A single tyrosine is the only aromatic residue at this site on the target, an HTH gntR-type domain-containing protein. It belongs to a largely helical surface where small nonpolar side chains mingle with arginines and a lysine. Every structure and every verdict on binding here came from computation, not measurement.

Target sequence: MVRVDPNSSVPPFEQVRTAYAERINDGTLPVGAKLPTVRKLAEDLGIAPNTVAKAYRELEEAGLIETRGRAGTFVSAVGDESRERARQAAADYAALTRKLGLGRDEAKAIVDAALG

Starting minibinder, 85 residues: MSKYSKLTKKERRELVKYFLENGKYEKIENLAKKLGLKEPEAIEFYLRIAVDNEEEFEEVVEDVAEKFGEENIDEFFEMLEKEAN

Modelled complex:
């Protein structure tokens, strides 16, 4: 279950957005899985419905979820494509580092710096 | 009393539905922004997901009015009605 830490410096909507993004990207929420309604999740988390709506809108803009009218809000197939694109970019980076003679530890450090 | 601009619950929902069905999602968001409502994109999303269910839609309008002020939501619906005409 997604949790919100009220003591975190991270805004509640961002905590919700990140938690769902992680579960979608790691496959815990598979393509076609239904998300809770905005009101249900807001009630469960003790936060305002518009805060959940903001998180869901950001997930939608990222292509991770889609709405299907009365049927609800679902994990989008586009999220699977985004993971495949990320996997391919990582493979391309690995090939580049081998070509340049970079060691594994140095290659990882470069990625860590790029991710912040 | 102008609570939500002298429109019935059904009329408010039909007004929003009109803009959504005519591909005018941006008008709802832009109007909220013009009126200084915080998080206009979340307001649009919340209204959009509820528009097909009359009971749910009015609950959403109340949630939005509670967060952003009844007077602001009255003005929002007044302006939407002007844009529809």
């Amino acid at each position: 279950m997604v949790r919100v830490d009220p003591n975190s410096s991270v805004p509640p909507f961002e905590q919700v957005r990140t938690a769902y993004a992680e579960r979608i990207n790691d496959g815990t929420l598979p393509v076609g899985a239904k998300l809770p309604t905005v009101r249900k999740l807001a009630e469960d988390l003790g936060i305002a419905p518009n805060t959940v709506a903001k998180a869901y809108r950001e997930l939608e803009e990222a292509g991770l979820i889609e709405t299907r009218g009365r049927a609800g809000t679902f994990v989008s197939a586009v999220g699977d494509e985004s993971r495949e694109r990320a996997r391919q970019a990582a493979a391309d980076y690995a090939a580049l580092t081998r070509k340049l003679g970079l060691g594994r530890d140095e290659a990882k450090a470069i990625v860590d710096a790029a991710l912040g | 009393m102008s609570k939500y601009s002298k429109l019935t619950k059904k009329e408010r929902r039909e007004l929003v539905k009109y803009f959504l069905e005519n591909g005018k999602y941006e008008k709802i968001e832009n109007l909220a922004k013009k009126l200084g409502l915080k998080e206009p994109e979340a307001i649009e999303f919340y209204l959009r997901i509820a528009v097909d269910n009359e009971e749910e839609f009015e609950e959403v309008v109340e949630d939005v009015a509670e967060k952003f002020g009844e007077e602001n939501i009255d003005e929002f619906f007044e302006m939407l009605e002007k844009e529809a005409n």

The binder met the target mainly through its third and fourth helices. Each candidate was made from the current lead, the best design up to that point, and ranked against it.

## Candidate 1: Glu41Asp and Glu44Arg

Modelled with the target, the Glu41Asp and Glu44Arg variant seemed a far weaker binder and was dropped. In the binder's third helix, Glu41 had rested against target Arg57 and Glu44 had formed a salt bridge with it. The variant could not be placed reliably. Repulsion between the arginines is plausible, but the two mutations were not separated.

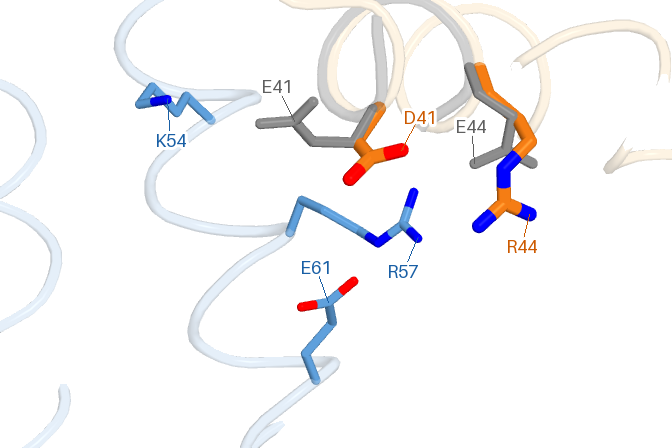
Glu44Arg and Glu41Asp laid onto the earlier pose, with old side chains gray, new ones orange, and target Lys54, Arg57 and Glu61 blue. Dashes in these pictures mark polar contacts in a single prediction; the text follows the consensus of the predictions, so the two can differ.

## Candidate 2: Glu39Asp

Making Glu39Asp would probably improve binding, and this variant became the current lead. The binder's loop glutamate had simply leaned on target Lys54. Aspartate kept that contact and added a salt bridge, presumably because the shorter chain placed its carboxylate better. The gain came despite binder Glu29 losing its bridge to target Arg57.

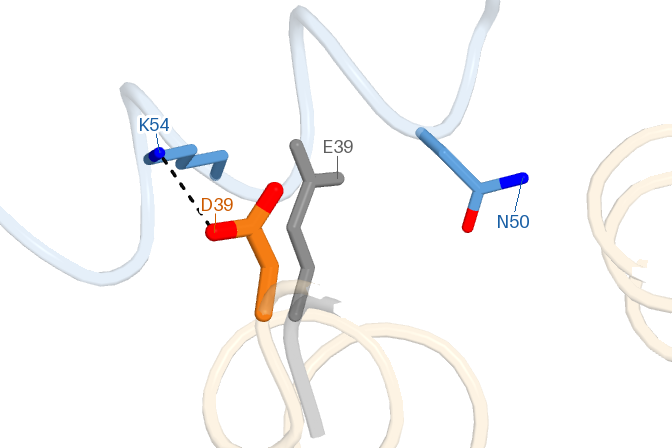
Glu39Asp beside target Asn50 and Lys54.

## Candidate 3: Ala42Leu

Built from the current lead, the Ala42Leu variant was predicted to be much the weaker binder and was set aside. The alanine's methyl group, on the third helix, had nestled against target Ala53 and Lys54. Leucine gave no dependable complex, which suggests too little room for a larger side chain.

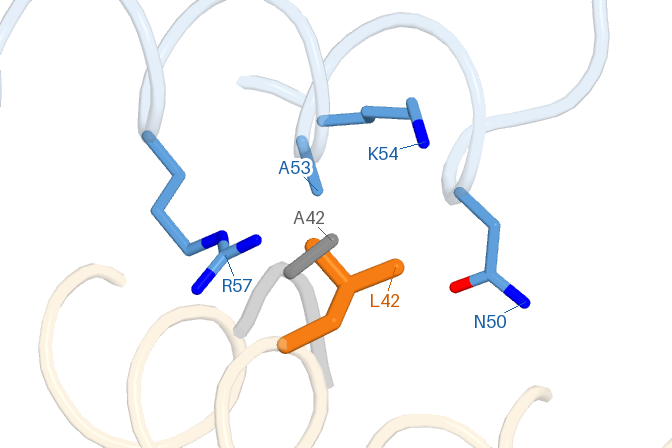
Ala42Leu with target Asn50, Ala53, Lys54 and Arg57.

## Candidate 4: Asp63Glu

In the model, Asp63Glu looked like a worse binder than the current lead, so aspartate stayed. From the fourth helix it had bridged to target Arg39, touched Pro49 and made a backbone hydrogen bond with Asn50. Glutamate kept only the proline contact. With charge unchanged, the extra methylene probably carried the carboxylate out of position.

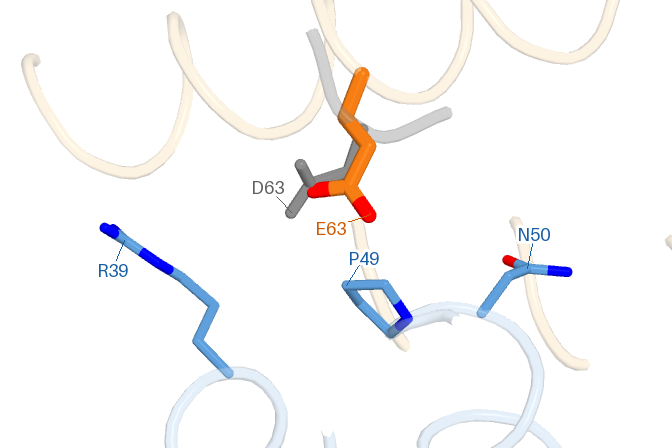
Asp63Glu near target Arg39, Pro49 and Asn50.

## Candidate 5: Tyr46Ile

For predicted binding, Tyr46Ile was detrimental and was not kept. The third-helix tyrosine had covered target Val38, Pro49 and Ala53, whereas the shorter isoleucine missed Val38. Salt bridges appeared from binder Glu29 and Glu44 to target Arg57, and from binder Glu41 to target Lys54, but apparently could not make up for the tyrosine.

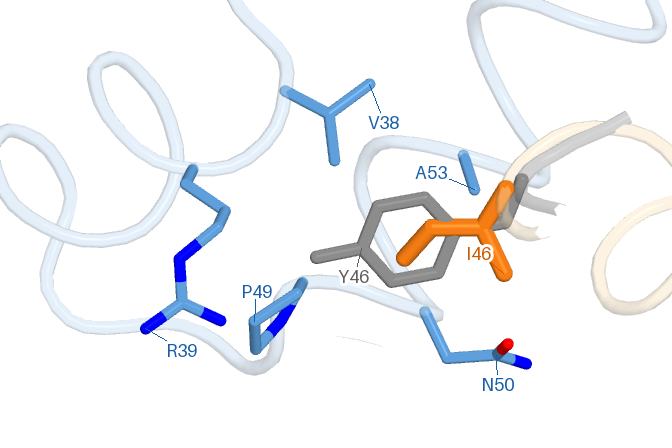
Tyr46Ile facing target Val38, Pro49 and Ala53.

## Candidate 6: Glu41Tyr

The Glu41Tyr variant seemed a weaker binder in its modelled complex and was dropped. Tyrosine gave up the glutamate's contact with target Arg57 to lie against Asn50, Ala53 and Lys54, with a backbone hydrogen bond to Asn50. Binder Glu29 regained its bridge to target Arg57, but binder Asp52 and Asp63 lost their packing against target Arg70 and Pro49, respectively. Accommodating the ring may have shifted the wider interface.

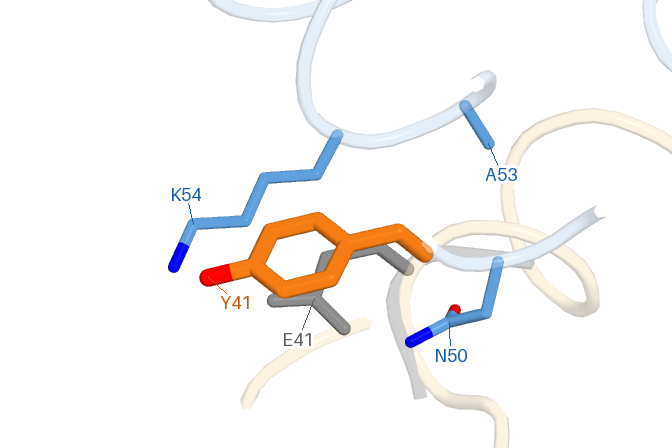
Glu41Tyr, with the old binder laid onto the new pose, beside target Asn50, Ala53 and Lys54.

## Candidate 7: Lys67Glu

With Lys67Glu, binding was expected to improve, and the mutation was carried forward. The fourth-helix lysine had lain against target Asn50, while glutamate only grazed Ala48 and Asn50. Binder Phe68 settled back onto that asparagine, although binder Glu41 came near the like-charged target Glu58. These contacts explain little, but replacing a positive charge with a negative one may suit so basic a site.

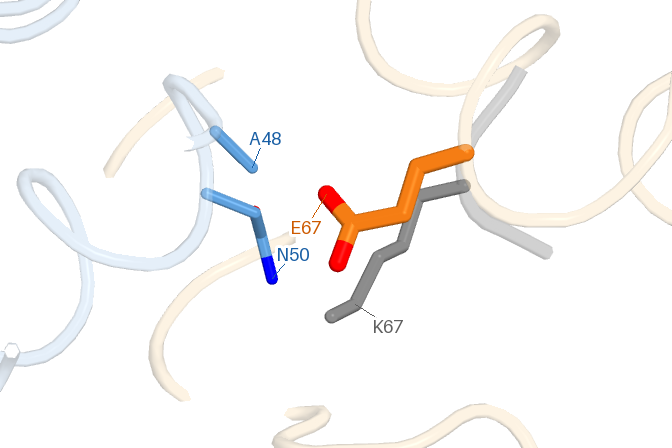
Lys67Glu next to target Ala48 and Asn50.

## Candidate 8: Phe45Asn and Glu67Asn

Putting Phe45Asn and Glu67Asn into the current lead gave a far weaker predicted binder, and neither was retained. Binder Phe45, on the third helix, had spanned target Ala53, Tyr56, Arg57, Glu60 and Thr67, while binder Glu67 hardly reached the surface. No trustworthy pose emerged. Trading that broad ring for a small polar amide is the likelier cause, though it was not tested alone.

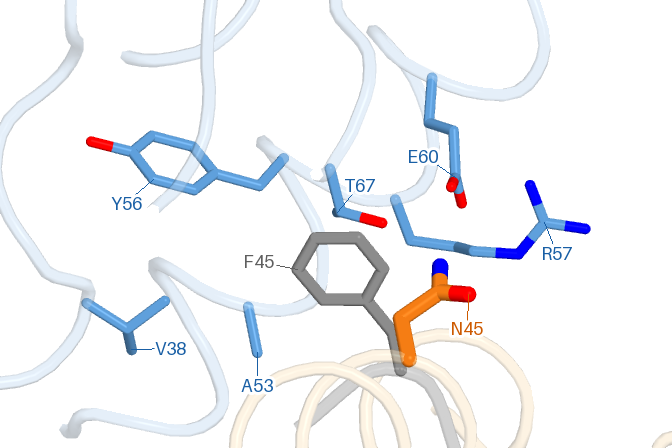
Phe45Asn laid onto the earlier pose, among target Ala53, Tyr56, Arg57, Glu60 and Thr67.

## Candidate 9: Asp39Gln and Phe45Met

The Asp39Gln and Phe45Met variant looked far worse than the current lead in predicted binding and was discarded. Its position on the target was uncertain. Neutral glutamine cannot form the salt bridge with target Lys54, and flexible methionine lacks the flat face that had met target Tyr56 and its neighbours. Either loss could have been responsible.

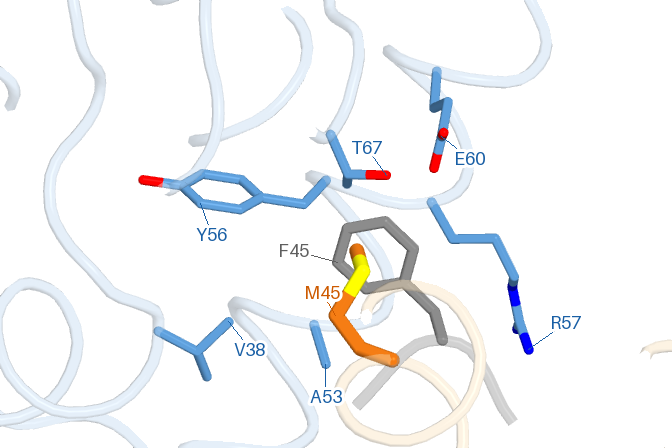
Phe45Met among target Ala53, Tyr56, Arg57, Glu60 and Thr67.

## Candidate 10: Glu41Asp and Val64Leu

Together, Glu41Asp and Val64Leu were beneficial to computed binding, and both entered the current lead. Binder Asp41 stayed against target Arg57, gained a salt bridge to Lys54 and no longer sat close to target Glu58. On the fourth helix, leucine brushed target Asn50, where valine had made no steady contact. Better charge pairing is an attractive explanation, but the leucine may share the credit. The result also points suspicion at Glu44Arg in the first candidate.

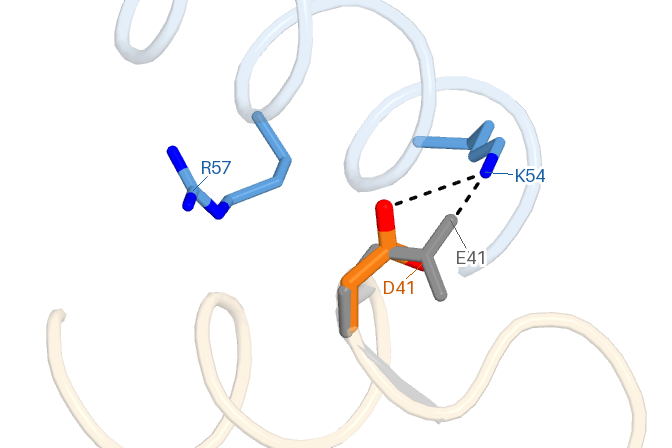
Glu41Asp with target Lys54 and Arg57.

## Candidate 11: Tyr25Phe and Glu59Lys

Modelled on the target, the Tyr25Phe and Glu59Lys variant seemed about the same as a binder, so the current lead stood. Position 25, on the binder's second helix, made no lasting target contact with either ring. On its fourth helix, Lys59 still lay against target Arg39 but lost the salt bridge. That bridge may be dispensable, unless the mutations offset each other.

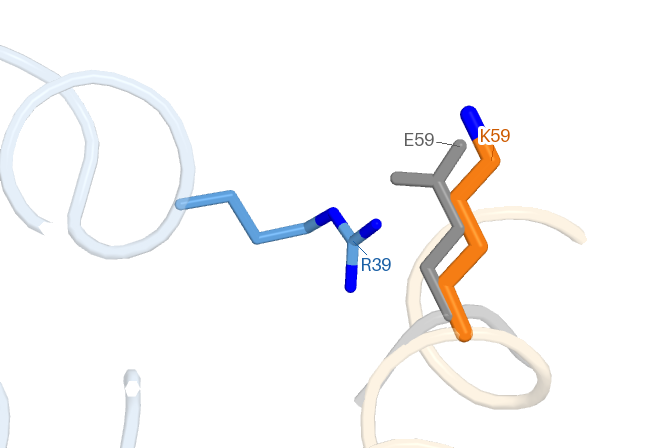
Glu59Lys alongside target Arg39.

## Candidate 12: Tyr46Arg and Glu67Arg

If Tyr46Arg and Glu67Arg were made, binding would probably be severely compromised, and the pair was rejected. Binder Arg46 kept target Ala53 but left Val38 and Pro49 and hydrogen-bonded to Asn50, which binder Arg67 also touched. Binder Asp63 lost its bridge to target Arg39 and its Pro49 contact, and binder Glu59 stopped packing against that arginine. Bridges from binder Glu29 and Glu44 to target Arg57 did not compensate. Lost nonpolar contact and added positive charge may both have hurt.

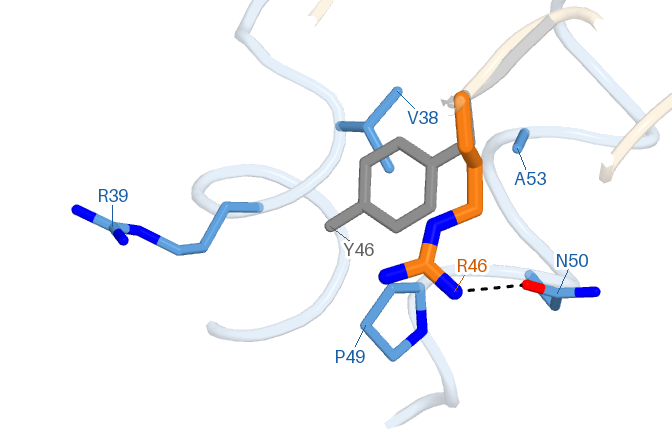
Tyr46Arg with target Val38, Arg39, Pro49, Asn50 and Ala53.

## Candidate 13: Asp41Tyr and Ile43Leu

Derived from the current lead, the Asp41Tyr and Ile43Leu variant was computed to be far weaker and went no further. Tyrosine forfeited the bridge to target Lys54 and scarcely reached Arg57. Nearby on the third helix, leucine skimmed target Asn50 just as isoleucine had, while binder Glu67 replaced Phe68 against that asparagine. The lost bridge is a reasonable suspect, though leucine cannot be cleared.

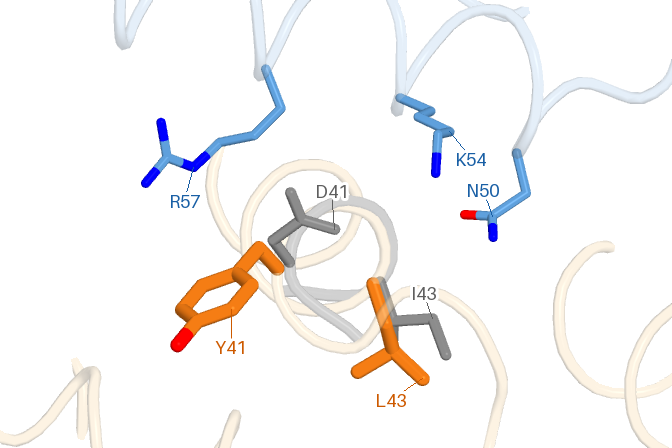
Asp41Tyr and Ile43Leu near target Asn50, Lys54 and Arg57.

## Candidate 14: Tyr46Phe and Glu62Gln

With Tyr46Phe and Glu62Gln, the modelled binder looked worse than the current lead and was not adopted. Phenylalanine preserved the contacts with target Val38, Pro49 and Ala53, while the fourth-helix glutamine lost only a glancing touch on target Arg39. The contacts do not readily explain the decline; the missing hydroxyl or the missing charge could matter.

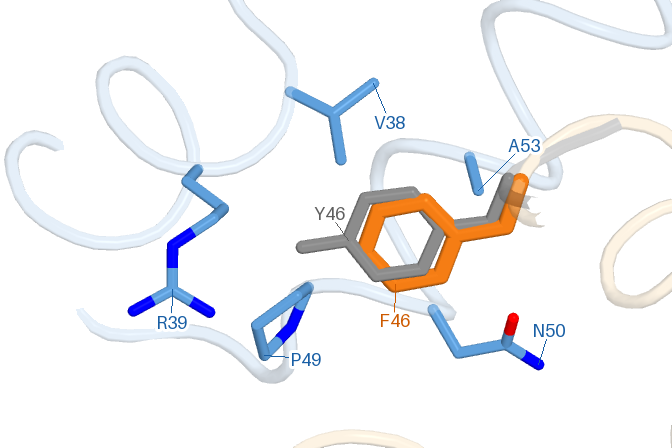
Tyr46Phe opposite target Val38, Arg39, Pro49 and Ala53.

## Candidate 15: Ala42Gln

As far as predicted binding went, Ala42Gln was strongly detrimental, and alanine remained. The close fit against target Ala53 and Lys54 gave way to a complex with no reliable arrangement. Since polar glutamine fared like nonpolar leucine, size was the probable problem.

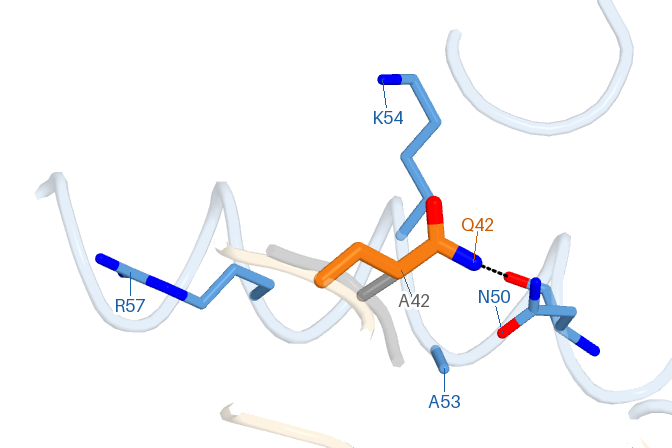
Ala42Gln beside target Asn50, Ala53, Lys54 and Arg57.

## Candidate 16: Ala42Leu

Ala42Leu, modelled this time in the updated lead, again seemed a far weaker binder and was dropped. Once more no convincing pose emerged. The intervening mutations had apparently opened no extra room against target Ala53 and Lys54.

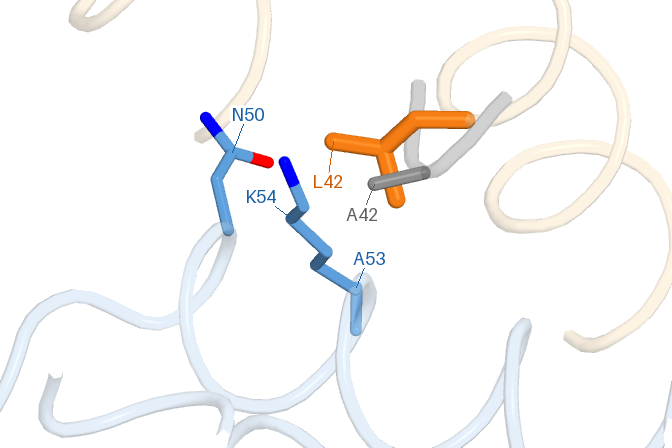
Ala42Leu next to target Asn50, Ala53 and Lys54.

## Candidate 17: Phe45Tyr and Asp52Tyr

Introducing Phe45Tyr and Asp52Tyr would probably compromise binding, so the current lead was unchanged. Binder Tyr45 still met target Ala53, Tyr56, Arg57 and Glu60 but lost Thr67. In the following binder loop, Asp52 had rested on target Arg70, which tyrosine only brushed. An awkward hydroxyl, the loss of an acid beside arginine, or both could account for this.

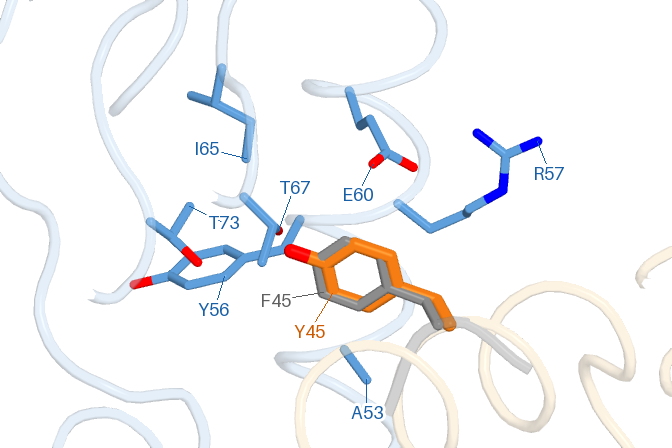
Phe45Tyr among target Ala53, Tyr56, Arg57, Glu60 and Thr67.

## The best design and what the target wants

The best design was candidate 10, which carried Glu39Asp, Glu41Asp, Val64Leu and Lys67Glu. It was predicted to bind far better than the start, with a confidently modelled interface.

Final sequence: MSKYSKLTKKERRELVKYFLENGKYEKIENLAKKLGLKDPDAIEFYLRIAVDNEEEFEEVVEDLAEEFGEENIDEFFEMLEKEAN

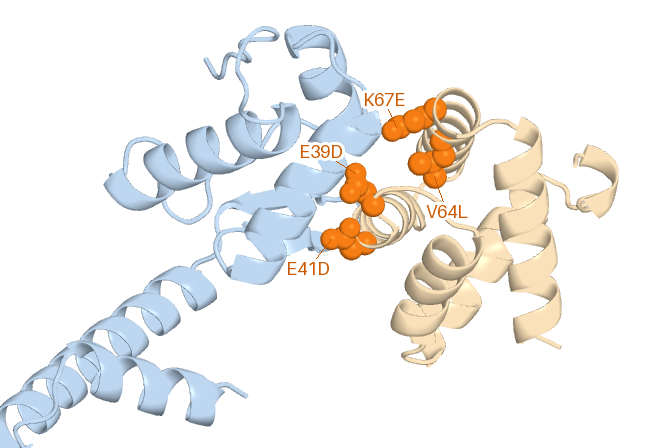
The whole final complex, with the target pale blue, the binder pale orange and the side chains that differ from the start as orange spheres.

The predictions favored a closely fitted, largely nonpolar centre on the binder's third helix. Binder Ala42 sat against target Ala53 and Lys54, binder Phe45 spread over the patch around target Tyr56, and binder Tyr46 covered target Val38, Pro49 and Ala53. Binder Ile49 against target Val38 and Thr67, binder Arg48 bridging to target Glu60, and binder Phe68 on target Asn50 also took part but were never varied.

Around that centre, the models preferred short acids: binder Asp39 and Asp41 for target Lys54, and binder Asp63 for target Arg39. They also preferred glutamate to lysine at binder position 67. On the binder, they argued against enlarging Ala42, lengthening Asp63, or placing tyrosine at 41 or isoleucine at 46. Less certainly, because those mutations came in pairs, they disfavored replacing Phe45 and introducing arginine at binder positions 44, 46 or 67, opposite an already basic surface.